# Side-chain swaps in a nanobody against a DUF3846 protein

The starting design was a 126-residue nanobody, modelled with all three of its CDR loops against a DUF3846 domain-containing protein from Bacillaceae.

Target sequence: MSTISVLMVEPSKRPSIISIENDLSTFENIVNGPLDMQPFFRSPYKIVCNVDNGYELTYGKRKPKESFFIVKHDGDFRSIDRTEAEEVRDHLKEKMKKWK

Starting nanobody: QVQLVESGGGLVQAGGSLRLSCAASGRTSSIYAIGWFRQAPGKEREIVGAILLDLGMAYYADSVRGRVTISRDYAQNTVYLQMNSLKPEDTAVYYCAANLPRRRRDYRTPEGYDYWGQGTQVTVSS

Predicted starting complex, target first:
Amino acid sequence: MSTISVLMVEPSKRPSIISIENDLSTFENIVNGPLDMQPFFRSPYKIVCNVDNGYELTYGKRKPKESFFIVKHDGDFRSIDRTEAEEVRDHLKEKMKKWK
Amino acid sequence: QVQLVESGGGLVQAGGSLRLSCAASGRTSSIYAIGWFRQAPGKEREIVGAILLDLGMAYYADSVRGRVTISRDYAQNTVYLQMNSLKPEDTAVYYCAANLPRRRRDYRTPEGYDYWGQGTQVTVSS
């Protein structure tokens, strides 16, 4: 599978569903550095982020400086489809409200 | 505490293949990445590739891209480096290394790794 749909979060932009290449170099370019992956919401949702942003995304109250994205992962990376996107956005919105 | 032991090195003819093993023991559930590095005589240790265990994705250095594959056997707690189309310039001591999930860990450099194996010699004859 060459592309997957993710919930992309870019600085100063509204989160949006976009298609990206499903490979390590693409992920590293998006997050601008080496990858980290964290649980989000519930299985199988994950945050993919820069290792430097991992702490802020987990514990911090500050807006991350780099892009990150939400994707499904349960052995393989899989797309977030339209039927689930609203619920995933809602949970992201709650997390973002805590950022200054 | 993580211990790593490499095996599978040896002498092989140019164009041949070799599979190296990195057996991990100890507190292996906390390992974030397993990296493969090599050091030829008179050169600095350089990355060959790394596997991000949770992500299931592998990084490969440009010099070996297309010729190597890193894989994991969960049952045996072992990571493999499959090397194909070997060249004399691949001759080196090969090391596996492990890092733990800590902030600012770059899996592409030796400085990003906490635990190292003893190394296994690979010699590619012309």

All structures and outcomes here were computed, not measured. Residues are numbered sequentially along each chain, without an antibody numbering scheme.

The nanobody's CDR2 covered a largely hydrophobic patch. Its L55 lay against the target's L35, M37 and F77, with M57 and Y59 reaching toward the helix that carries L24 and F27. In CDR3, D106 and Y107 rested on the target's P34, and Y107 hydrogen bonded to E28. Both Y107 and CDR1's Y32 also hydrogen bonded to the backbone of the target's L35.

At each step, a script made one or two swaps in the best design so far, called the baseline.

## Step 1: Y107L

Swapping CDR3's Y107 for leucine was expected to reduce affinity sharply. The tyrosine had rested on the target's P34 while hydrogen bonding to E28 and the L35 backbone. Leucine is hydrophobic too, but has neither a flat ring nor a hydroxyl. The variant could not be placed reliably on the target, suggesting that hydrophobicity alone was not enough here.

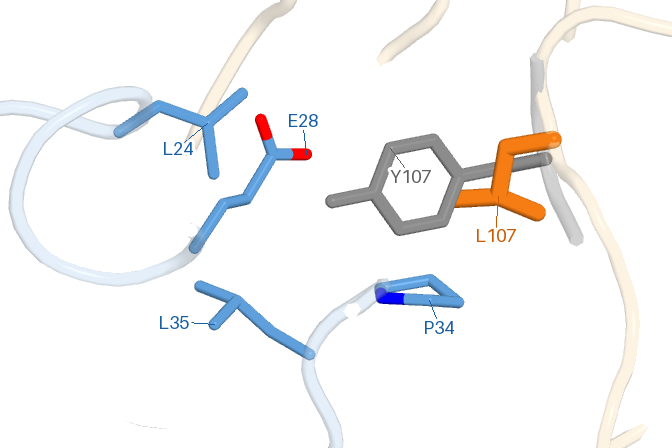
Y107L laid onto the baseline pose near the target's L24, E28, P34 and L35, with the old side chain in gray, the new one in orange and target residues in blue. These views use one predicted model apiece and draw its polar contacts as dashes; the text counts only contacts that most of the models share.

## Step 2: L55W and A58W

With tryptophans at CDR2 positions 55 and 58, the design scored far below the baseline. L55 had nestled against the target's L35, M37 and F77, its backbone hydrogen bonding to H73, while A58 only grazed L24. No dependable pose emerged. Two large rings may have crowded the loop, but neither can be blamed individually.

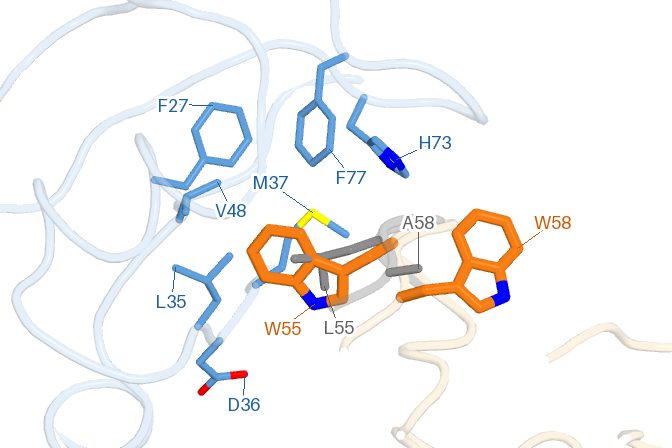
L55W and A58W with the target's F27, L35, D36, M37, V48, H73 and F77.

## Step 3: Y32E

Y32E, in CDR1, scored plainly below the baseline. The tyrosine had hydrogen bonded to the backbone of the target's L35, and without it the docking became uncertain. Glutamate is shorter and normally cannot donate a hydrogen bond. Its negative charge may also have been unwelcome near the target's D36.

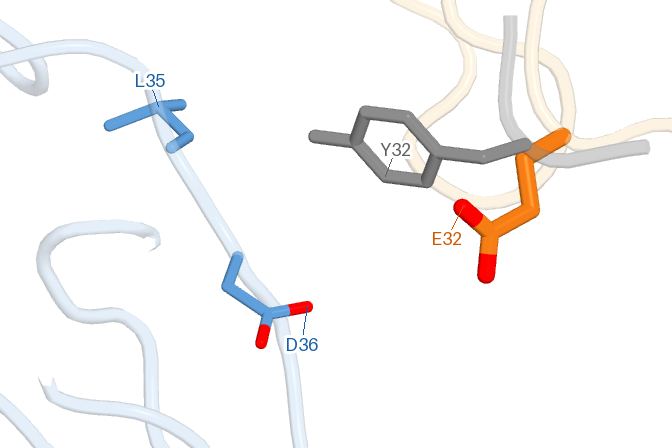
Y32E beside the target's L35 and D36.

## Step 4: L52F and A58V

A large drop in predicted affinity followed the CDR2 pair L52F and A58V. Both original residues had only brushed the target's L24, yet enlarging them left no trustworthy model of the complex. There may have been little spare room, or the loop's shape may have changed. The two effects could not be separated.

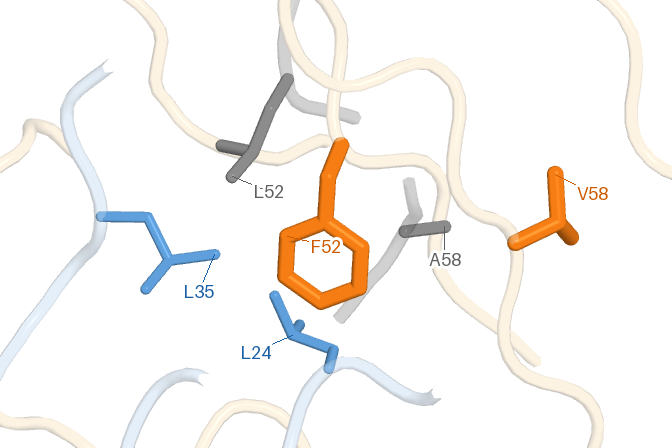
L52F and A58V near the target's L24 and L35.

## Step 5: L55N

Asparagine at position 55 put the design far below the baseline. It is close to leucine in size, but offers a polar amide to the target's nonpolar L35, M37 and F77. Burying an amide without hydrogen-bond partners is costly, which may explain why the prediction found no convincing placement.

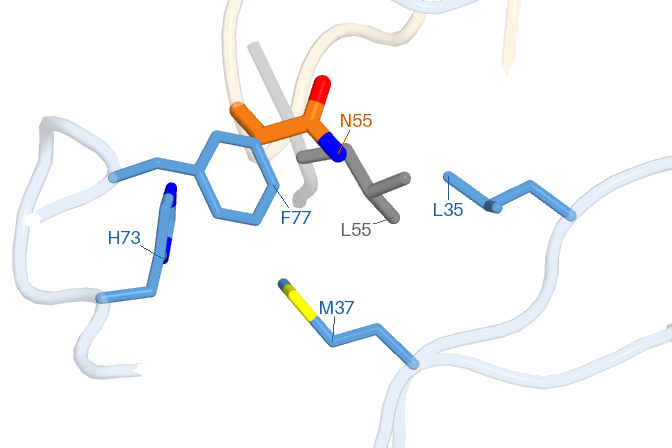
L55N with the target's L35, M37, H73 and F77.

## Step 6: D54E

D54E, in CDR2, scored about level with the baseline. The aspartate had made only glancing contact with the target's M37 and H73. The longer glutamate lay against M37 and formed a salt bridge with K46, while the nanobody's R105 gained another with the target's D36. Exposed salt bridges compete with water and often add little, a possible reason for the flat result. The swap was not kept.

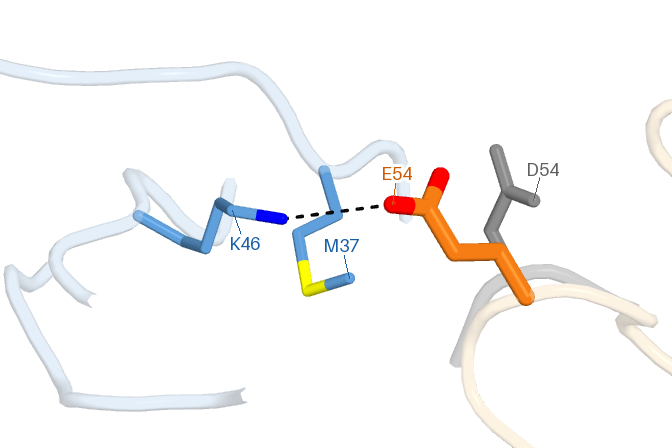
D54E beside the target's M37 and K46.

## Step 7: Y107P

Y107P was expected to reduce affinity by a wide margin. Proline cannot reproduce the tyrosine's hydrogen bonds to the target's E28 and L35, and it constrains the backbone as well. As with leucine, the pose was unreliable, pointing to the missing tyrosine as the shared problem.

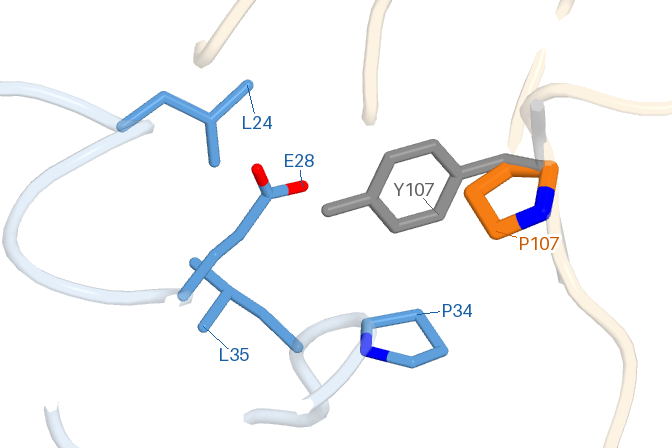
Y107P laid onto the baseline pose near the target's L24, E28, P34 and L35.

## Step 8: L55T

The L55T variant scored far below the baseline, and its position on the target was unresolved. Threonine is short and partly polar, so it probably could not cover the target's L35, M37 and F77 as leucine had. Together with asparagine, it suggested that this patch needed a substantial nonpolar side chain.

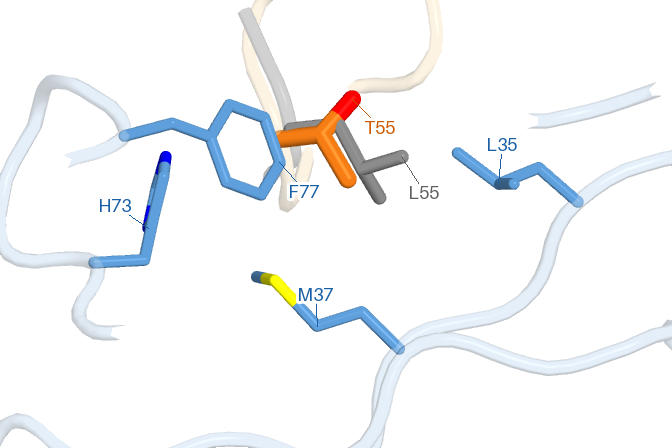
L55T with the target's L35, M37, H73 and F77.

## Step 9: R108Q

R108Q, in CDR3, was expected to enhance affinity greatly and became the new baseline. The arginine had skimmed the target's E28 and P34, and the glutamine skimmed only E28, so these contacts do not explain the gain.

One possibility is that removing a bulky side chain let the arginine-rich loop settle differently. In the new baseline, the nanobody's R104 paired with the target's D36 and lay against V51, while R105 rested on P34 and paired with the target's D52.

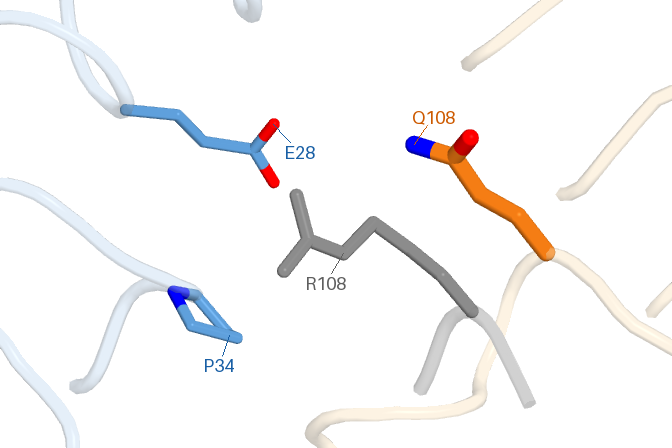
R108Q near the target's E28 and P34.

## Step 10: D54E and Y107L

Combining D54E with Y107L gave a design that scored far below the new baseline. E54 again leaned on the target's M37, but L107 had no consistent contact where tyrosine had both touched and hydrogen bonded to E28. The nanobody shifted: its L52 met the target's L35, R104 lost D36 and V51, and R105 left P34.

On the starting design, D54E alone had been neutral and Y107L alone very damaging, making the leucine the likelier cause.

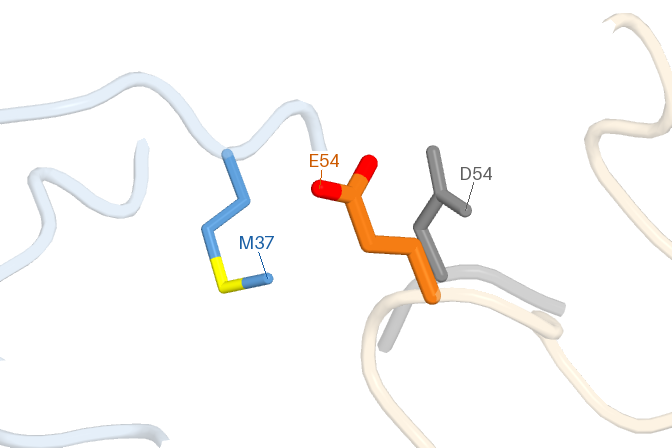
D54E beside the target's M37.

## Step 11: M57W

Predicted affinity fell steeply with M57W in CDR2. Methionine had fitted among the target's D23, L24, F27 and F77, and the tryptophan variant had no credible docked arrangement. A slender, flexible chain can follow an uneven surface, whereas a rigid double ring was probably too bulky for it.

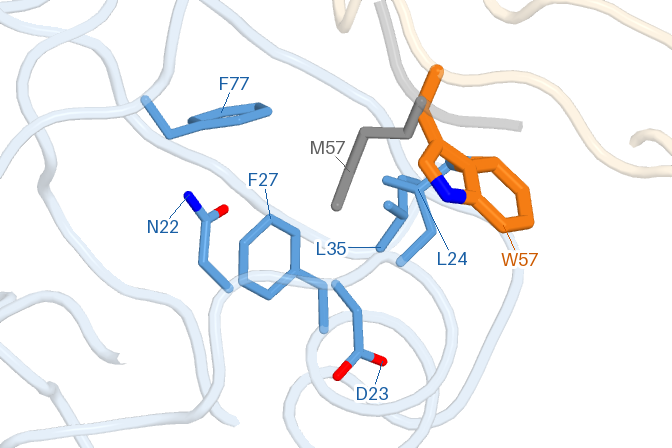
M57W with the target's N22, D23, L24, F27, L35 and F77.

## Step 12: R105K

R105K, in CDR3, left predicted affinity essentially unchanged. Like arginine, lysine lay across the target's P34 and formed a salt bridge with the target's D52, and it also touched V51. Both residues carry a positive charge on a long aliphatic stem, which appeared to suit this spot. The baseline retained its arginine.

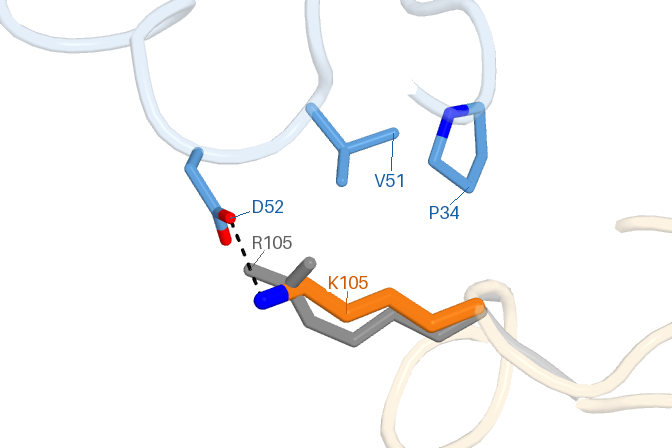
R105K with the target's P34, V51 and D52.

## Step 13: L52I

Changing the nanobody's L52 to isoleucine was expected to reduce affinity appreciably. Both side chains sat against the target's L24, and the differences appeared elsewhere: the nanobody's L55 lost contact with M37, and R104 lost its salt bridge to D36. Isoleucine branches closer to the backbone, which may have nudged the surrounding loops.

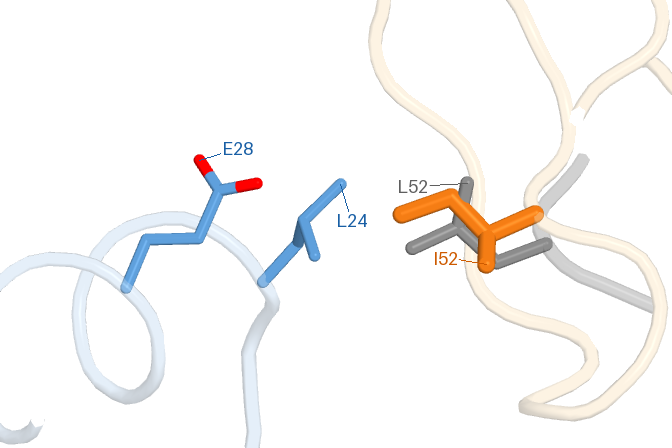
L52I near the target's L24 and E28.

## Step 14: L55F and Q108K

L55F in CDR2 and Q108K in CDR3 together scored plainly above the baseline, and both were carried forward. F55 kept leucine's contacts with the target's L35, M37 and F77 and added D36 and V48, although the backbone hydrogen bond to H73 disappeared. K108 formed a salt bridge with the target's E28, which glutamine had scarcely reached. The nanobody's M57 also picked up N22.

A broader ring on a hydrophobic patch and a lysine beside a glutamate are both plausible benefits, but neither was tested alone. The result also suggested that positive charge itself had not been the trouble with R108.

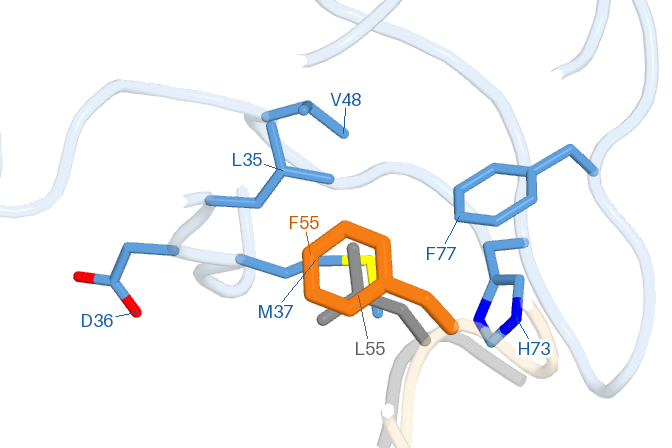
L55F with the target's L35, D36, M37, V48, H73 and F77.

## Step 15: Y107K

With Y107K, the design fell far below the baseline. The tyrosine's hydrogen bond to the target's E28 vanished, the lysine found no lasting partner, and the nanobody's M57 lost contact with F27. Although lysine could in principle pair with E28, opposite charge was apparently no substitute for a hydroxyl held in position by a rigid ring.

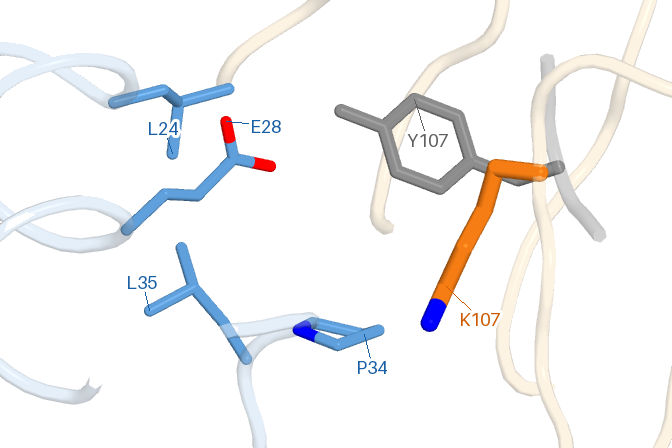
Y107K near the target's L24, E28, P34 and L35.

## Step 16: L52G

L52G was expected to reduce affinity severely. In this baseline the leucine only lightly touched the target's L24 and L35, yet removing its side chain left the binding mode uncertain. Glycine can leave a cavity and loosen a backbone. Alongside the isoleucine result, this suggested that L52 helped to shape CDR2.

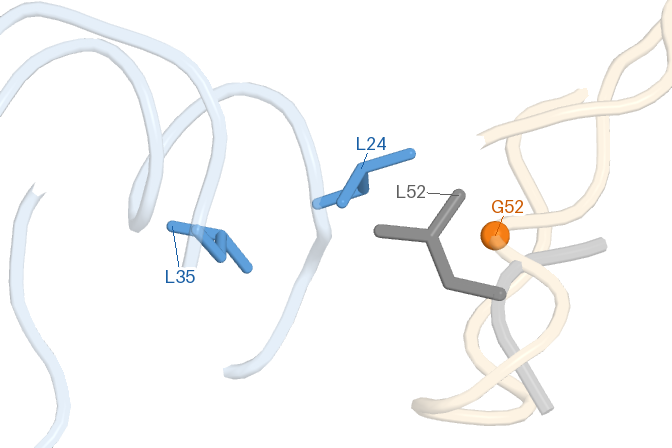
L52G near the target's L24 and L35.

## Step 17: P101K

P101K, in CDR3, scored clearly above the baseline and was kept. Neither proline nor lysine had a persistent contact with the target, but other contacts rearranged. The nanobody's R105 exchanged its salt bridge with the target's D52 for one with D36 and hydrogen bonded to the L35 backbone. R104 let go of D36 and V51, and F55 gained F27. The benefit was probably indirect, perhaps because removing proline's constraint let CDR3 sit differently.

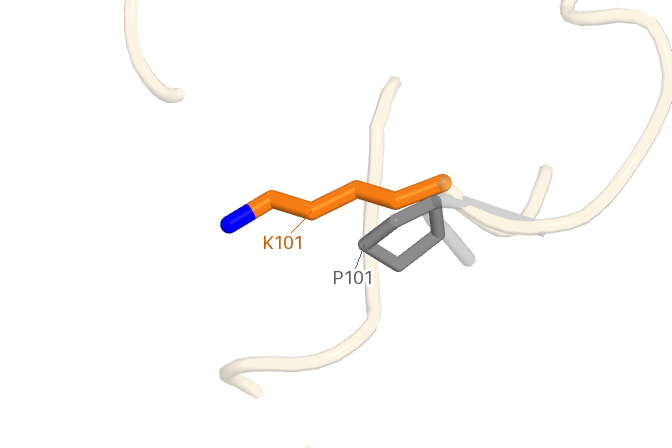
P101K, with no target residue close enough to be drawn.

## The resulting design

The best design overall came from step 17. It differed from the start by L55F, P101K and R108K, the last reached by way of glutamine. It scored far above the starting nanobody and had a confidently predicted interface.

Final nanobody: QVQLVESGGGLVQAGGSLRLSCAASGRTSSIYAIGWFRQAPGKEREIVGAILLDFGMAYYADSVRGRVTISRDYAQNTVYLQMNSLKPEDTAVYYCAANLKRRRRDYKTPEGYDYWGQGTQVTVSS

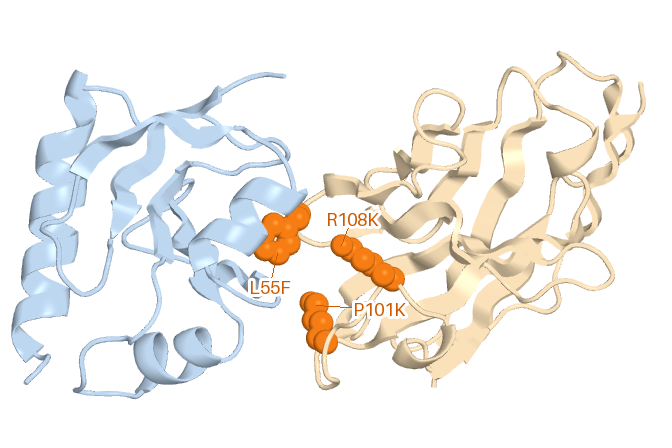
The final complex, with the target in pale blue, the nanobody in pale orange and the side chains that differ from the start as orange spheres.

## What this target wants from a binder

The predictions favored a closely fitted hydrophobic core from CDR2. In the final model, F55 covered the target's F27, L35, D36, M37, V48 and F77, flexible M57 lay against D23, L24, F27 and F77, and L52 met L24. Position 55 appeared to need a sizeable nonpolar side chain, while methionine at 57 and leucine at 52 outscored the alternatives tried.

Around that core, they favored well-placed polar groups: tyrosine at 32 for the target's L35 backbone, tyrosine at 107 for E28, and a long, positive side chain at 105 near P34 and the acidic D36 or D52. Glutamine outscored arginine at 108, where lysine also featured in an improved pair. At 101, lysine was preferred to proline despite having no steady contact.

The predictions argued against replacing either of those tyrosines, putting small polar residues at 55, placing tryptophan at 57, or substituting L52. Both paired swaps that enlarged A58 also fared badly, though its own share of the loss remained unknown.